The binder covered a mostly helical surface of a hemerythrin HHE cation binding domain-containing protein from Syntrophus. Leucine, isoleucine, valine, alanine and proline side chains made much of this surface nonpolar, and among them lay a few aromatic rings and several negatively charged glutamates.

The target sequence was: MELKVPQTLRFEHLELREQLYALTKEDNDLGAAARAVMELFYMHAIKEEERVLPALQVLPQLAEGQIADSMKSLEDIAADLKGGLYEELFEDHRTLVTALREISKAALVLGRKGEVKFVDRFILHAQMEEEILYPAAKVAAEYFLLLMQCKEREG

The starting design, a helical minibinder of 77 residues, was: RRRLTRTEEALKKRFGFDDEQIERFREAFRNPGSEEAEEILREVIRNLLKVVLEALGMEVPEELMEDFEEFLERLRQ

Co-folded model of the target and the binder:
């Protein structure tokens, strides 16, 4: 059993990727800005999808005090977040938001309101990650480590 | 008296914890394994779950809310 990013998050990331990819094909300033964003987003998304967001999958089990073999990766998630990944993800977002705003600028010049709304949605998604999802994943992983320590002491 | 970590700021701002709950959270990490530590940590995790589901646009069914109270009673067994 492996931990996976919750399905709703996977769908949101897929939708953002698909809309961004369509923009990267344009031969104009909008396309150039979109390609810059895609370059940044690709590696950022892999980091969070593999090393952070899977912790959210097991919140219900953790709330019950349950530990399972599938949760073993939470040790790595906690170690990564403590070792600098947490701060790295926030820095990724500052860089990404700057690049996303270049899409909005190009879209405004071209009179393309839909792409401005897309950028707004993308930025709100990043903000939700910083304010809710990353802290939740960090606490979940840290709680798992404490729960493991408590179970060892009972044994 | 102590500065809030980034996680503790999120707990207050987005998860609704007050200063007393933050201090209990801090104490739980200093003294893991106590009944009090386990209680506050489960409370934190349940609040995280609720807020995460809401942020993802997922409904929390009334049955789950009722089951949540029954879940708490089963934990006391």

All structures and binding effects described here were predicted by a model, and experiments might show something different. Each trial made one or two swaps in the binder, and was compared with the template, meaning the best design up to that point.

The first trial combined Leu48→Ile and Leu56→Arg in the binder's third helix. Leu48 had rested against the target's Ala136 and Val139, and Leu56 against its Thr8 and Leu9. Predicted affinity fell, and the starting design remained the template. The variant could not be placed reliably on the target. A charge in place of a nonpolar contact may have been costly, but so may the different branching of isoleucine.

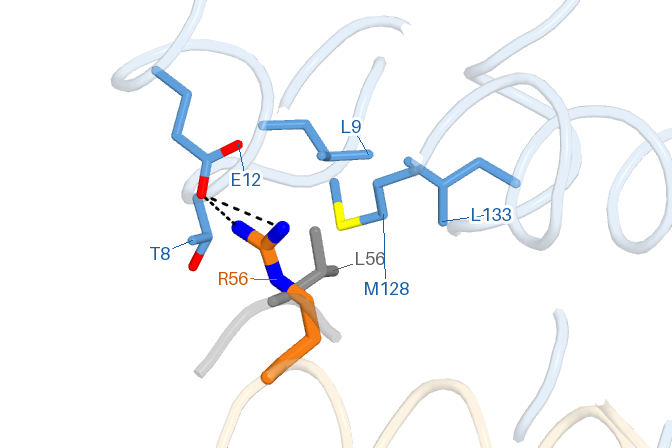
Leu56→Arg is shown near target Thr8, Leu9 and Glu12, with the old side chain in gray, the new one in orange and target residues in blue. These views use one predicted model apiece and draw its polar contacts as dashes; the text goes by what most predictions agree on, which may be fewer bonds.

Lys12→Ala shortened a first-helix residue that had made no lasting contact with the target. The result was expected to be a weaker binder and was set aside. Its position on the target was uncertain, and the contacts offered no explanation for the loss.

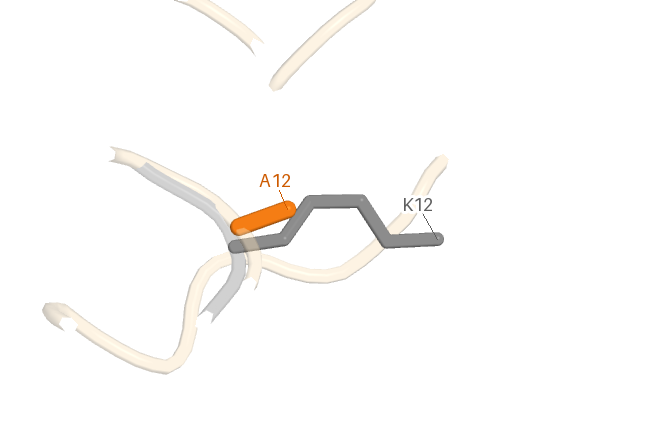
Lys12→Ala is shown with no target residue near enough to draw.

Also in the first helix, Arg6→Leu replaced a side chain that had lain against the target's Tyr86 and Phe90. Predicted binding was weaker, so arginine stayed. No dependable arrangement of the complex emerged. Arginine's long chain and flat, charged tip can pair well with aromatic rings, which leucine perhaps could not reproduce.

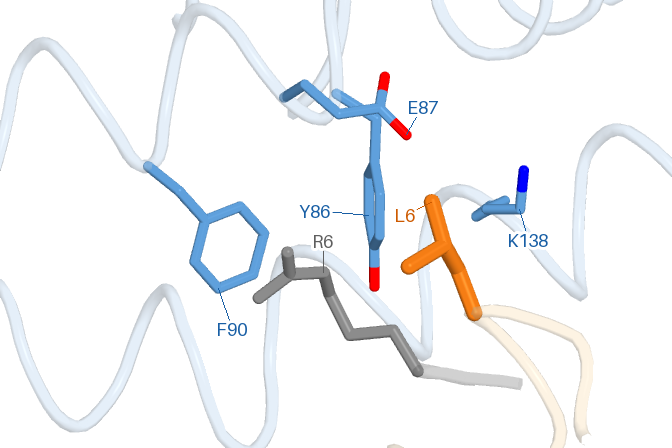
Arg6→Leu is overlaid on the earlier design's pose, beside target Tyr86, Glu87 and Phe90.

Further along that helix, Arg14→Asn changed a residue that had touched the target's Glu131 and Ile132 and formed a salt bridge with the glutamate. Predicted affinity rose, and this design became the template. Asn14 still lay against target Glu131 but now made a hydrogen bond to its backbone. A short amide bonded to the main chain may have been worth more than a salt bridge between two flexible side chains.

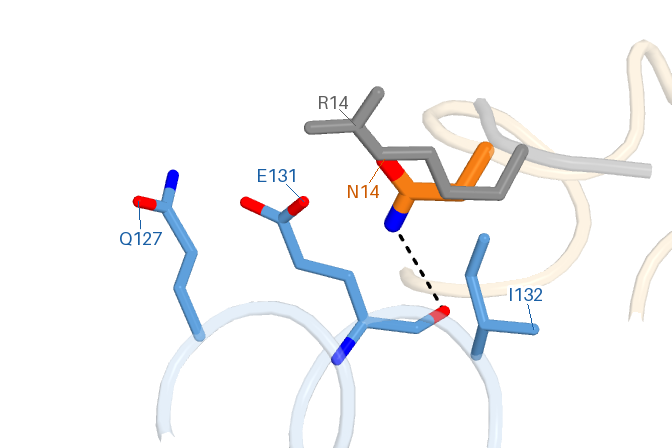
Arg14→Asn is shown with target Gln127, Glu131 and Ile132.

In the second helix, Phe29→Asn exchanged a ring that had met the target's Glu142 and Leu146 for a small amide. Predicted binding was weaker, and the swap was dropped. Asn29 only grazed target Leu146, and the binder's Phe25 lost its contact with target Val139. The ring probably supplied nonpolar surface and helped keep its neighbour seated.

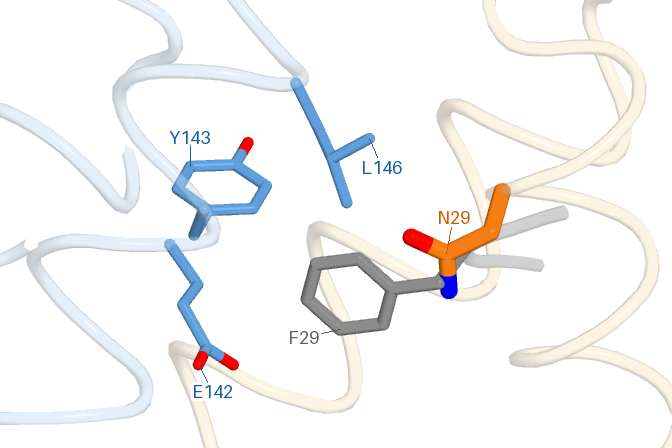
Phe29→Asn is shown with target Glu142, Tyr143 and Leu146.

The next trial made Ile45→Thr in the third helix, where isoleucine had reached the target's Leu59, Leu62, Ala63 and Tyr143. Predicted affinity fell, leaving the template unchanged. Threonine kept only Leu59 and Ala63 of those partners. Elsewhere, binder Leu48 gained target Leu59 and binder Leu72 and Leu75 gained target Pro60, while binder Leu56 lost target Met128. The added contacts apparently did not make up for a smaller, more polar residue in this hydrophobic patch.

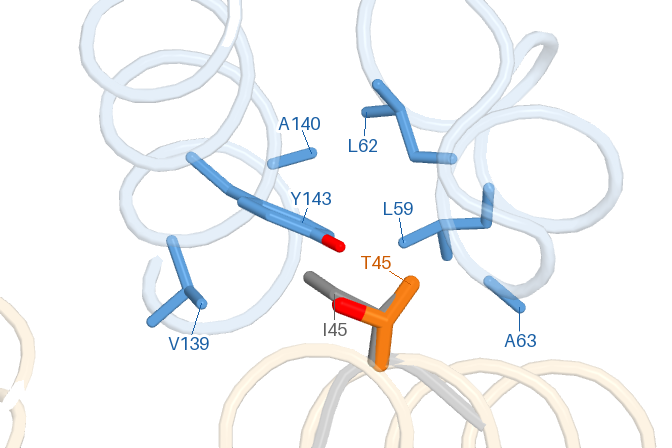
Ile45→Thr is shown among target Leu59, Leu62, Ala63 and Tyr143.

Arg6→Ile was then paired with Glu38→Ile. In this template Arg6 had a salt bridge to target Glu87 as well as its contacts with Tyr86 and Phe90, while Glu38, in the binder's third helix, just reached target Cys150. The variant was expected to be a weaker binder and was not kept. Ile6 met both rings without the salt bridge, and Ile38 only brushed the target's Tyr143, Leu147 and Cys150. This fitted a preference for arginine at position 6, though either swap could have contributed.

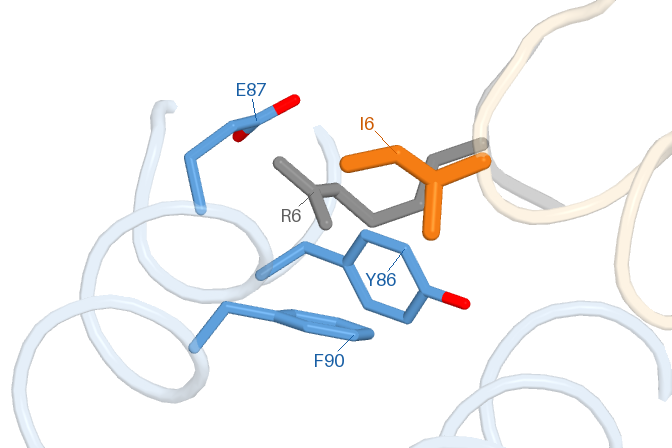
Arg6→Ile is shown with target Tyr86, Glu87 and Phe90.

Ala55→Met lengthened a third-helix side chain that had sat against the target's Met128 and Ile132. Predicted affinity fell sharply, and alanine was retained. The model gave no trustworthy placement for the variant. The helix likely ran so close to the target here that there was room for a methyl group but not for methionine.

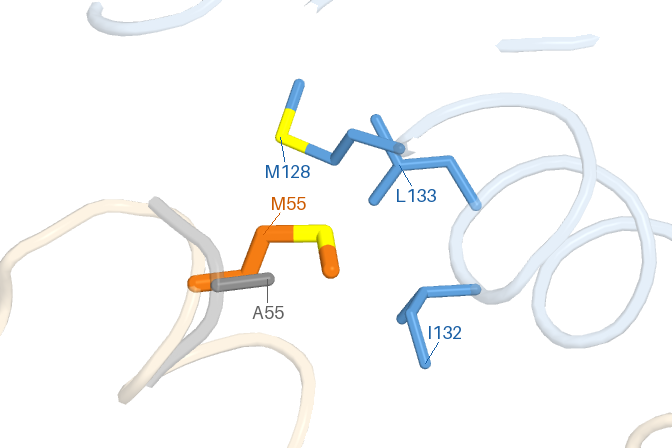
Ala55→Met is shown with target Met128, Ile132 and Leu133.

Asn14→Ile put a nonpolar side chain where asparagine had bonded to the backbone of target Glu131. Predicted binding was much weaker, and the template stood. The bound arrangement was left unresolved. Isoleucine's side chain cannot form the hydrogen bond of asparagine or the salt bridge of arginine, which suggested that this spot needed a polar partner for the target.

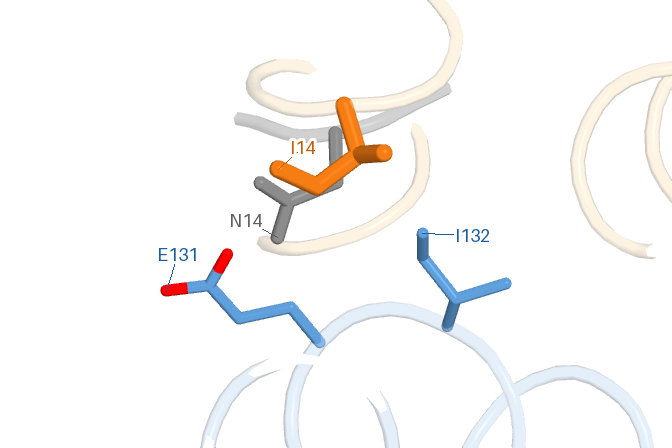
Asn14→Ile is shown with target Glu131 and Ile132.

Ile45→Gln returned to the binder residue lying among the target's Leu59, Leu62, Ala63 and Tyr143. This design was expected to be a far weaker binder and was discarded. Its contacts could not be read with any certainty. Together with the threonine result, it implied that the patch favored a hydrophobic side chain, with a long polar amide harder to accommodate than threonine, which retains a branched shape and a methyl group.

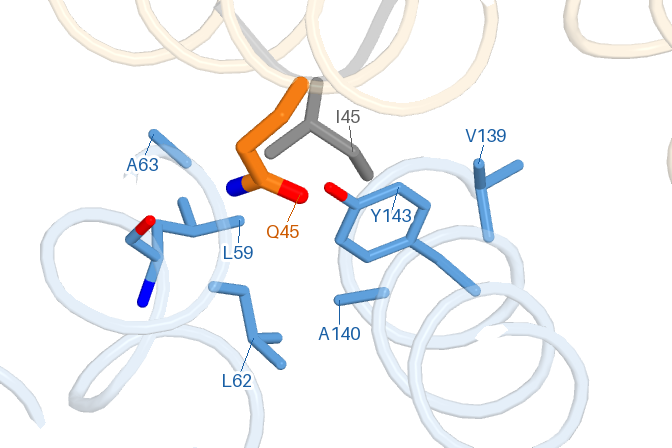
Ile45→Gln is shown among target Leu59, Leu62, Ala63 and Tyr143.

Two third-helix swaps came together in Leu41→Tyr and Arg46→Met. Leu41 had touched target Tyr143, and Arg46 target Ala63. Predicted affinity fell, so neither was carried forward. Tyr41 spread across the target's Val139, Tyr143 and Leu146, Met46 still met Ala63, and binder Ile45 gained target Ala140. However, binder Phe29 lost target Leu146 and binder Ala55 lost target Met128. The new ring may have shifted the binder's seating, or the loss of Arg46 may have mattered.

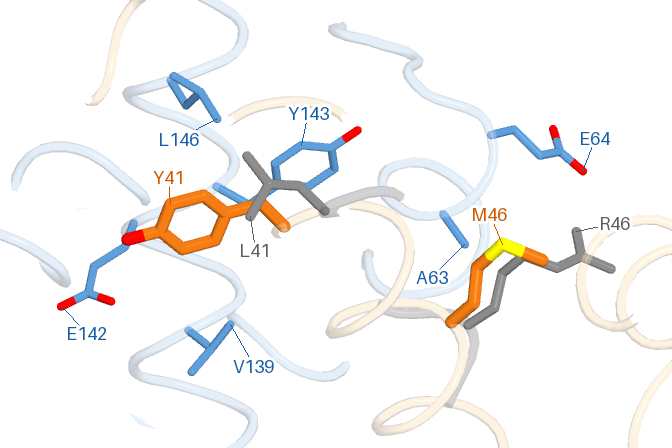
Leu41→Tyr and Arg46→Met are shown with target Ala63, Val139, Tyr143 and Leu146.

Phe25→Trp and Arg46→Val altered a second-helix contact with target Val139 and the third-helix contact with target Ala63. Predicted binding was weaker, and the template was kept. Trp25 still met Val139, but Val46 scarcely reached Ala63, which binder Arg42 also lost. Binder Pro32 gained a backbone hydrogen bond to target Arg153, and binder Leu41 and Phe71 reached target Leu146 and Glu64, respectively. Both trials that removed Arg46 hinted that it was useful, but neither isolated it.

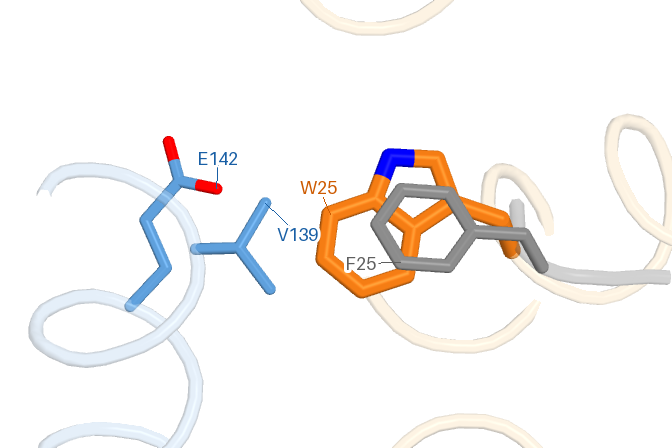
Phe25→Trp is shown with target Val139 and Glu142.

Another trial joined Asn14→Ile to Gln21→Glu. Asn14 had held the backbone of target Glu131, whereas Gln21, in the binder's second helix, had no regular partner on the target. Predicted affinity fell steeply, and both swaps were dropped. No reliable complex was obtained. Isoleucine at position 14 had done similar damage alone, so it was probably enough to explain the result.

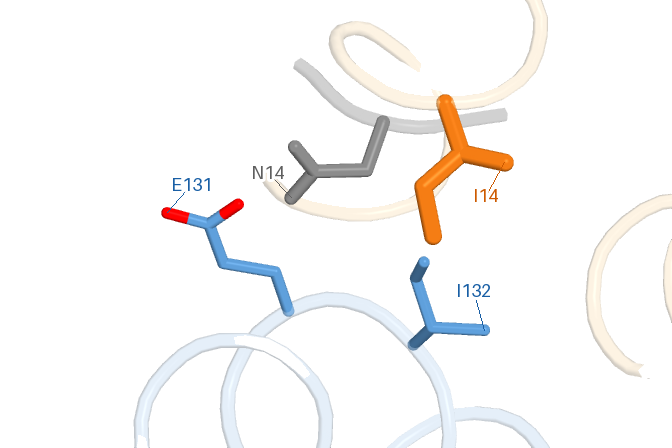
Asn14→Ile is shown beside target Glu131 and Ile132.

Phe25→Leu and Leu48→Arg changed two binder residues that had shared target Val139, with Leu48 also touching target Ala136. Predicted binding was far weaker, and the pair was set aside. The binder's placement became uncertain. Burying a charge against these nonpolar residues seemed the likelier cause, although the smaller side chain at position 25 could have added to it.

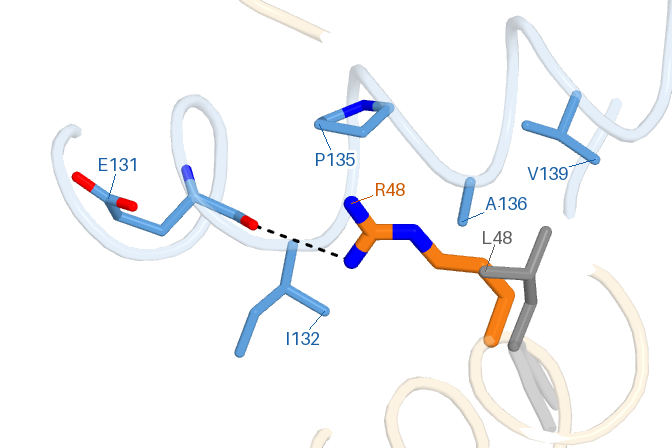
Leu48→Arg is shown with target Ile132, Pro135, Ala136 and Val139.

Near the end of the third helix, Leu56→Tyr replaced a residue that in this template touched the target's Leu9 and Met128. The variant was expected to be a much weaker binder, so leucine stayed. The model did not settle on a bound position. A rigid ring with a hydroxyl tip may have been too large or too polar for the space.

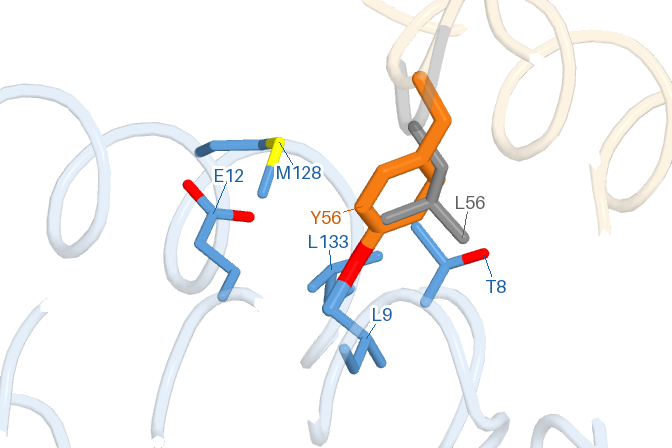
Leu56→Tyr is shown with target Thr8, Leu9, Glu12 and Met128.

Leu49→Trp placed a large ring midway along the same helix, where leucine had met the target's Leu59 and Pro60. Predicted binding was stronger, and the new template carried both Asn14 and Trp49. Tryptophan kept the same partners. Binder Lys13 gained a salt bridge to target Glu131, and binder Arg42 and Val52 reached target Gly65 and Val5, respectively, while binder Leu56 lost target Leu9. The broad indole probably covered the leucine and proline more fully, and a small adjustment of the whole binder may also have helped.

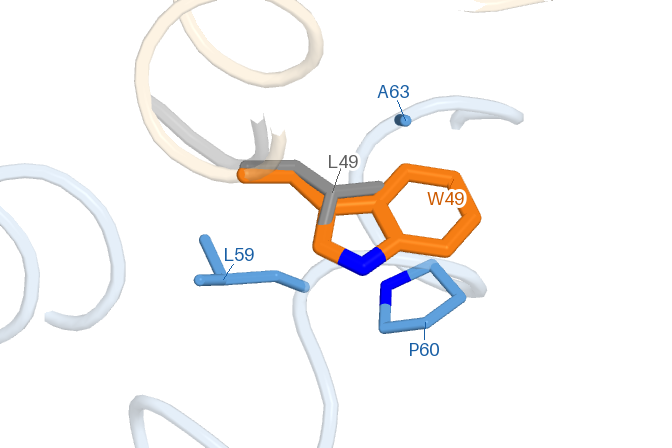
Leu49→Trp is shown with target Leu59, Pro60 and Ala63.

Val44→Ile added one carbon to a third-helix residue that had only skimmed target Val139. Predicted affinity was essentially unchanged, and the template kept valine. Ile44 made the same faint contact, while binder Phe29 also came against target Val139. Position 44 seemed too peripheral for so small a change to matter.

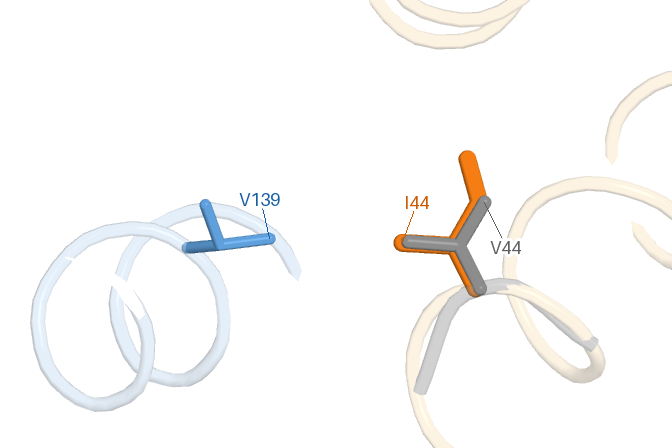
Val44→Ile is shown with target Val139.

Leu41→Arg was tried with Glu69→Ser. Leu41 had leaned on target Tyr143, and Glu69, in the binder's fourth helix, had no persistent target contact. This design was expected to be a stronger binder, and both swaps entered the template. Arg41 lay against the target's Tyr143 and Leu146, while Ser69 still had no steady partner. Binder Glu38 now touched and hydrogen-bonded to target Tyr143, and binder Phe29 gained target Val139. Arginine may have covered the tyrosine while helping to orient Glu38, but an indirect benefit from Ser69 could not be excluded.

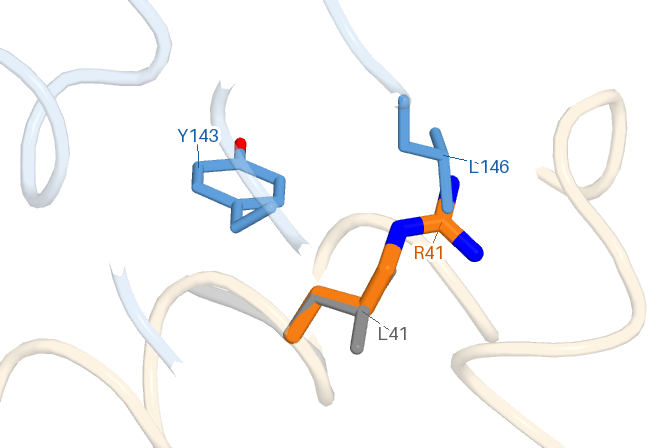
Leu41→Arg is shown with target Tyr143 and Leu146.

Asn14→Asp was combined with Met58→Arg. Asn14 had bonded to the backbone of target Glu131, and Met58, in a binder loop, had nestled among the target's Leu3, Lys4, Val5 and Thr8. Predicted affinity fell a long way, and neither swap was adopted. The complex was too uncertain to show new contacts. Aspartate lacks the amide's hydrogen-bond donor and might have repelled the target glutamate, while arginine might have disrupted methionine's largely nonpolar contacts. The trial could not separate these effects.

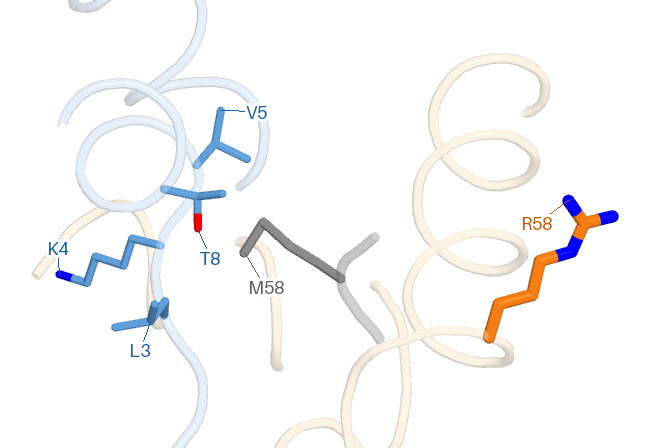
Met58→Arg is overlaid on the earlier design's pose, beside target Leu3, Lys4, Val5 and Thr8.

The best design overall carried Arg14→Asn, Leu41→Arg, Leu49→Trp and Glu69→Ser. It was expected to be a far stronger binder than the starting design, and its interface was modelled with confidence.

Its sequence was: RRRLTRTEEALKKNFGFDDEQIERFREAFRNPGSEEAEEIRREVIRNLWKVVLEALGMEVPEELMEDFSEFLERLRQ

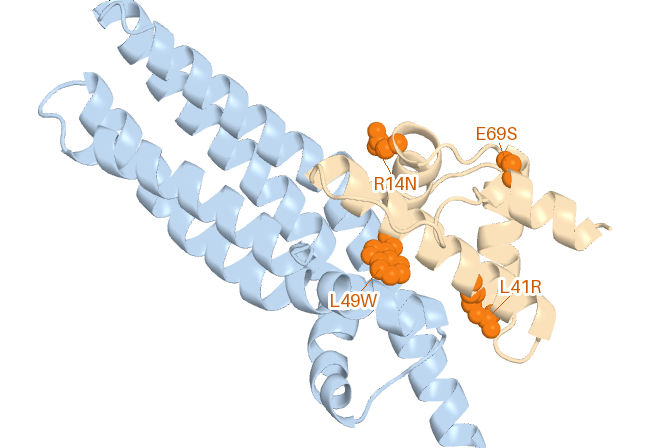
The whole final complex is shown with the target in pale blue, the binder in pale orange and the side chains that differ from the start as orange spheres.

The predictions favored a binder whose third helix laid a closely fitted hydrophobic face on the target. Binder Ile45 sat against target Leu62, Ala63 and Tyr143, and binder Leu48 against target Ala136 and Val139. The preferred size varied along that face: tryptophan at position 49 over target Leu59 and Pro60, but alanine at 55 against target Met128 and Ile132, and leucine over tyrosine at 56. The binder's Phe25, Phe29 and Met58 extended the nonpolar contact, though of these only Phe29 was tested alone.

Around that core, the predictions favored specific polar partners: asparagine at binder position 14 for the backbone of target Glu131, arginine at 6 beside target Tyr86, Glu87 and Phe90, and, on the evidence of a paired swap, arginine at 41 beside target Tyr143. They argued against polar residues at binder positions 29 and 45, extra bulk at 55 and 56, and aliphatic replacements at 6 and 14. Less directly, since those swaps came in pairs, they also discouraged aspartate at 14, removing Arg46, and placing arginine at 48, 56 or 58.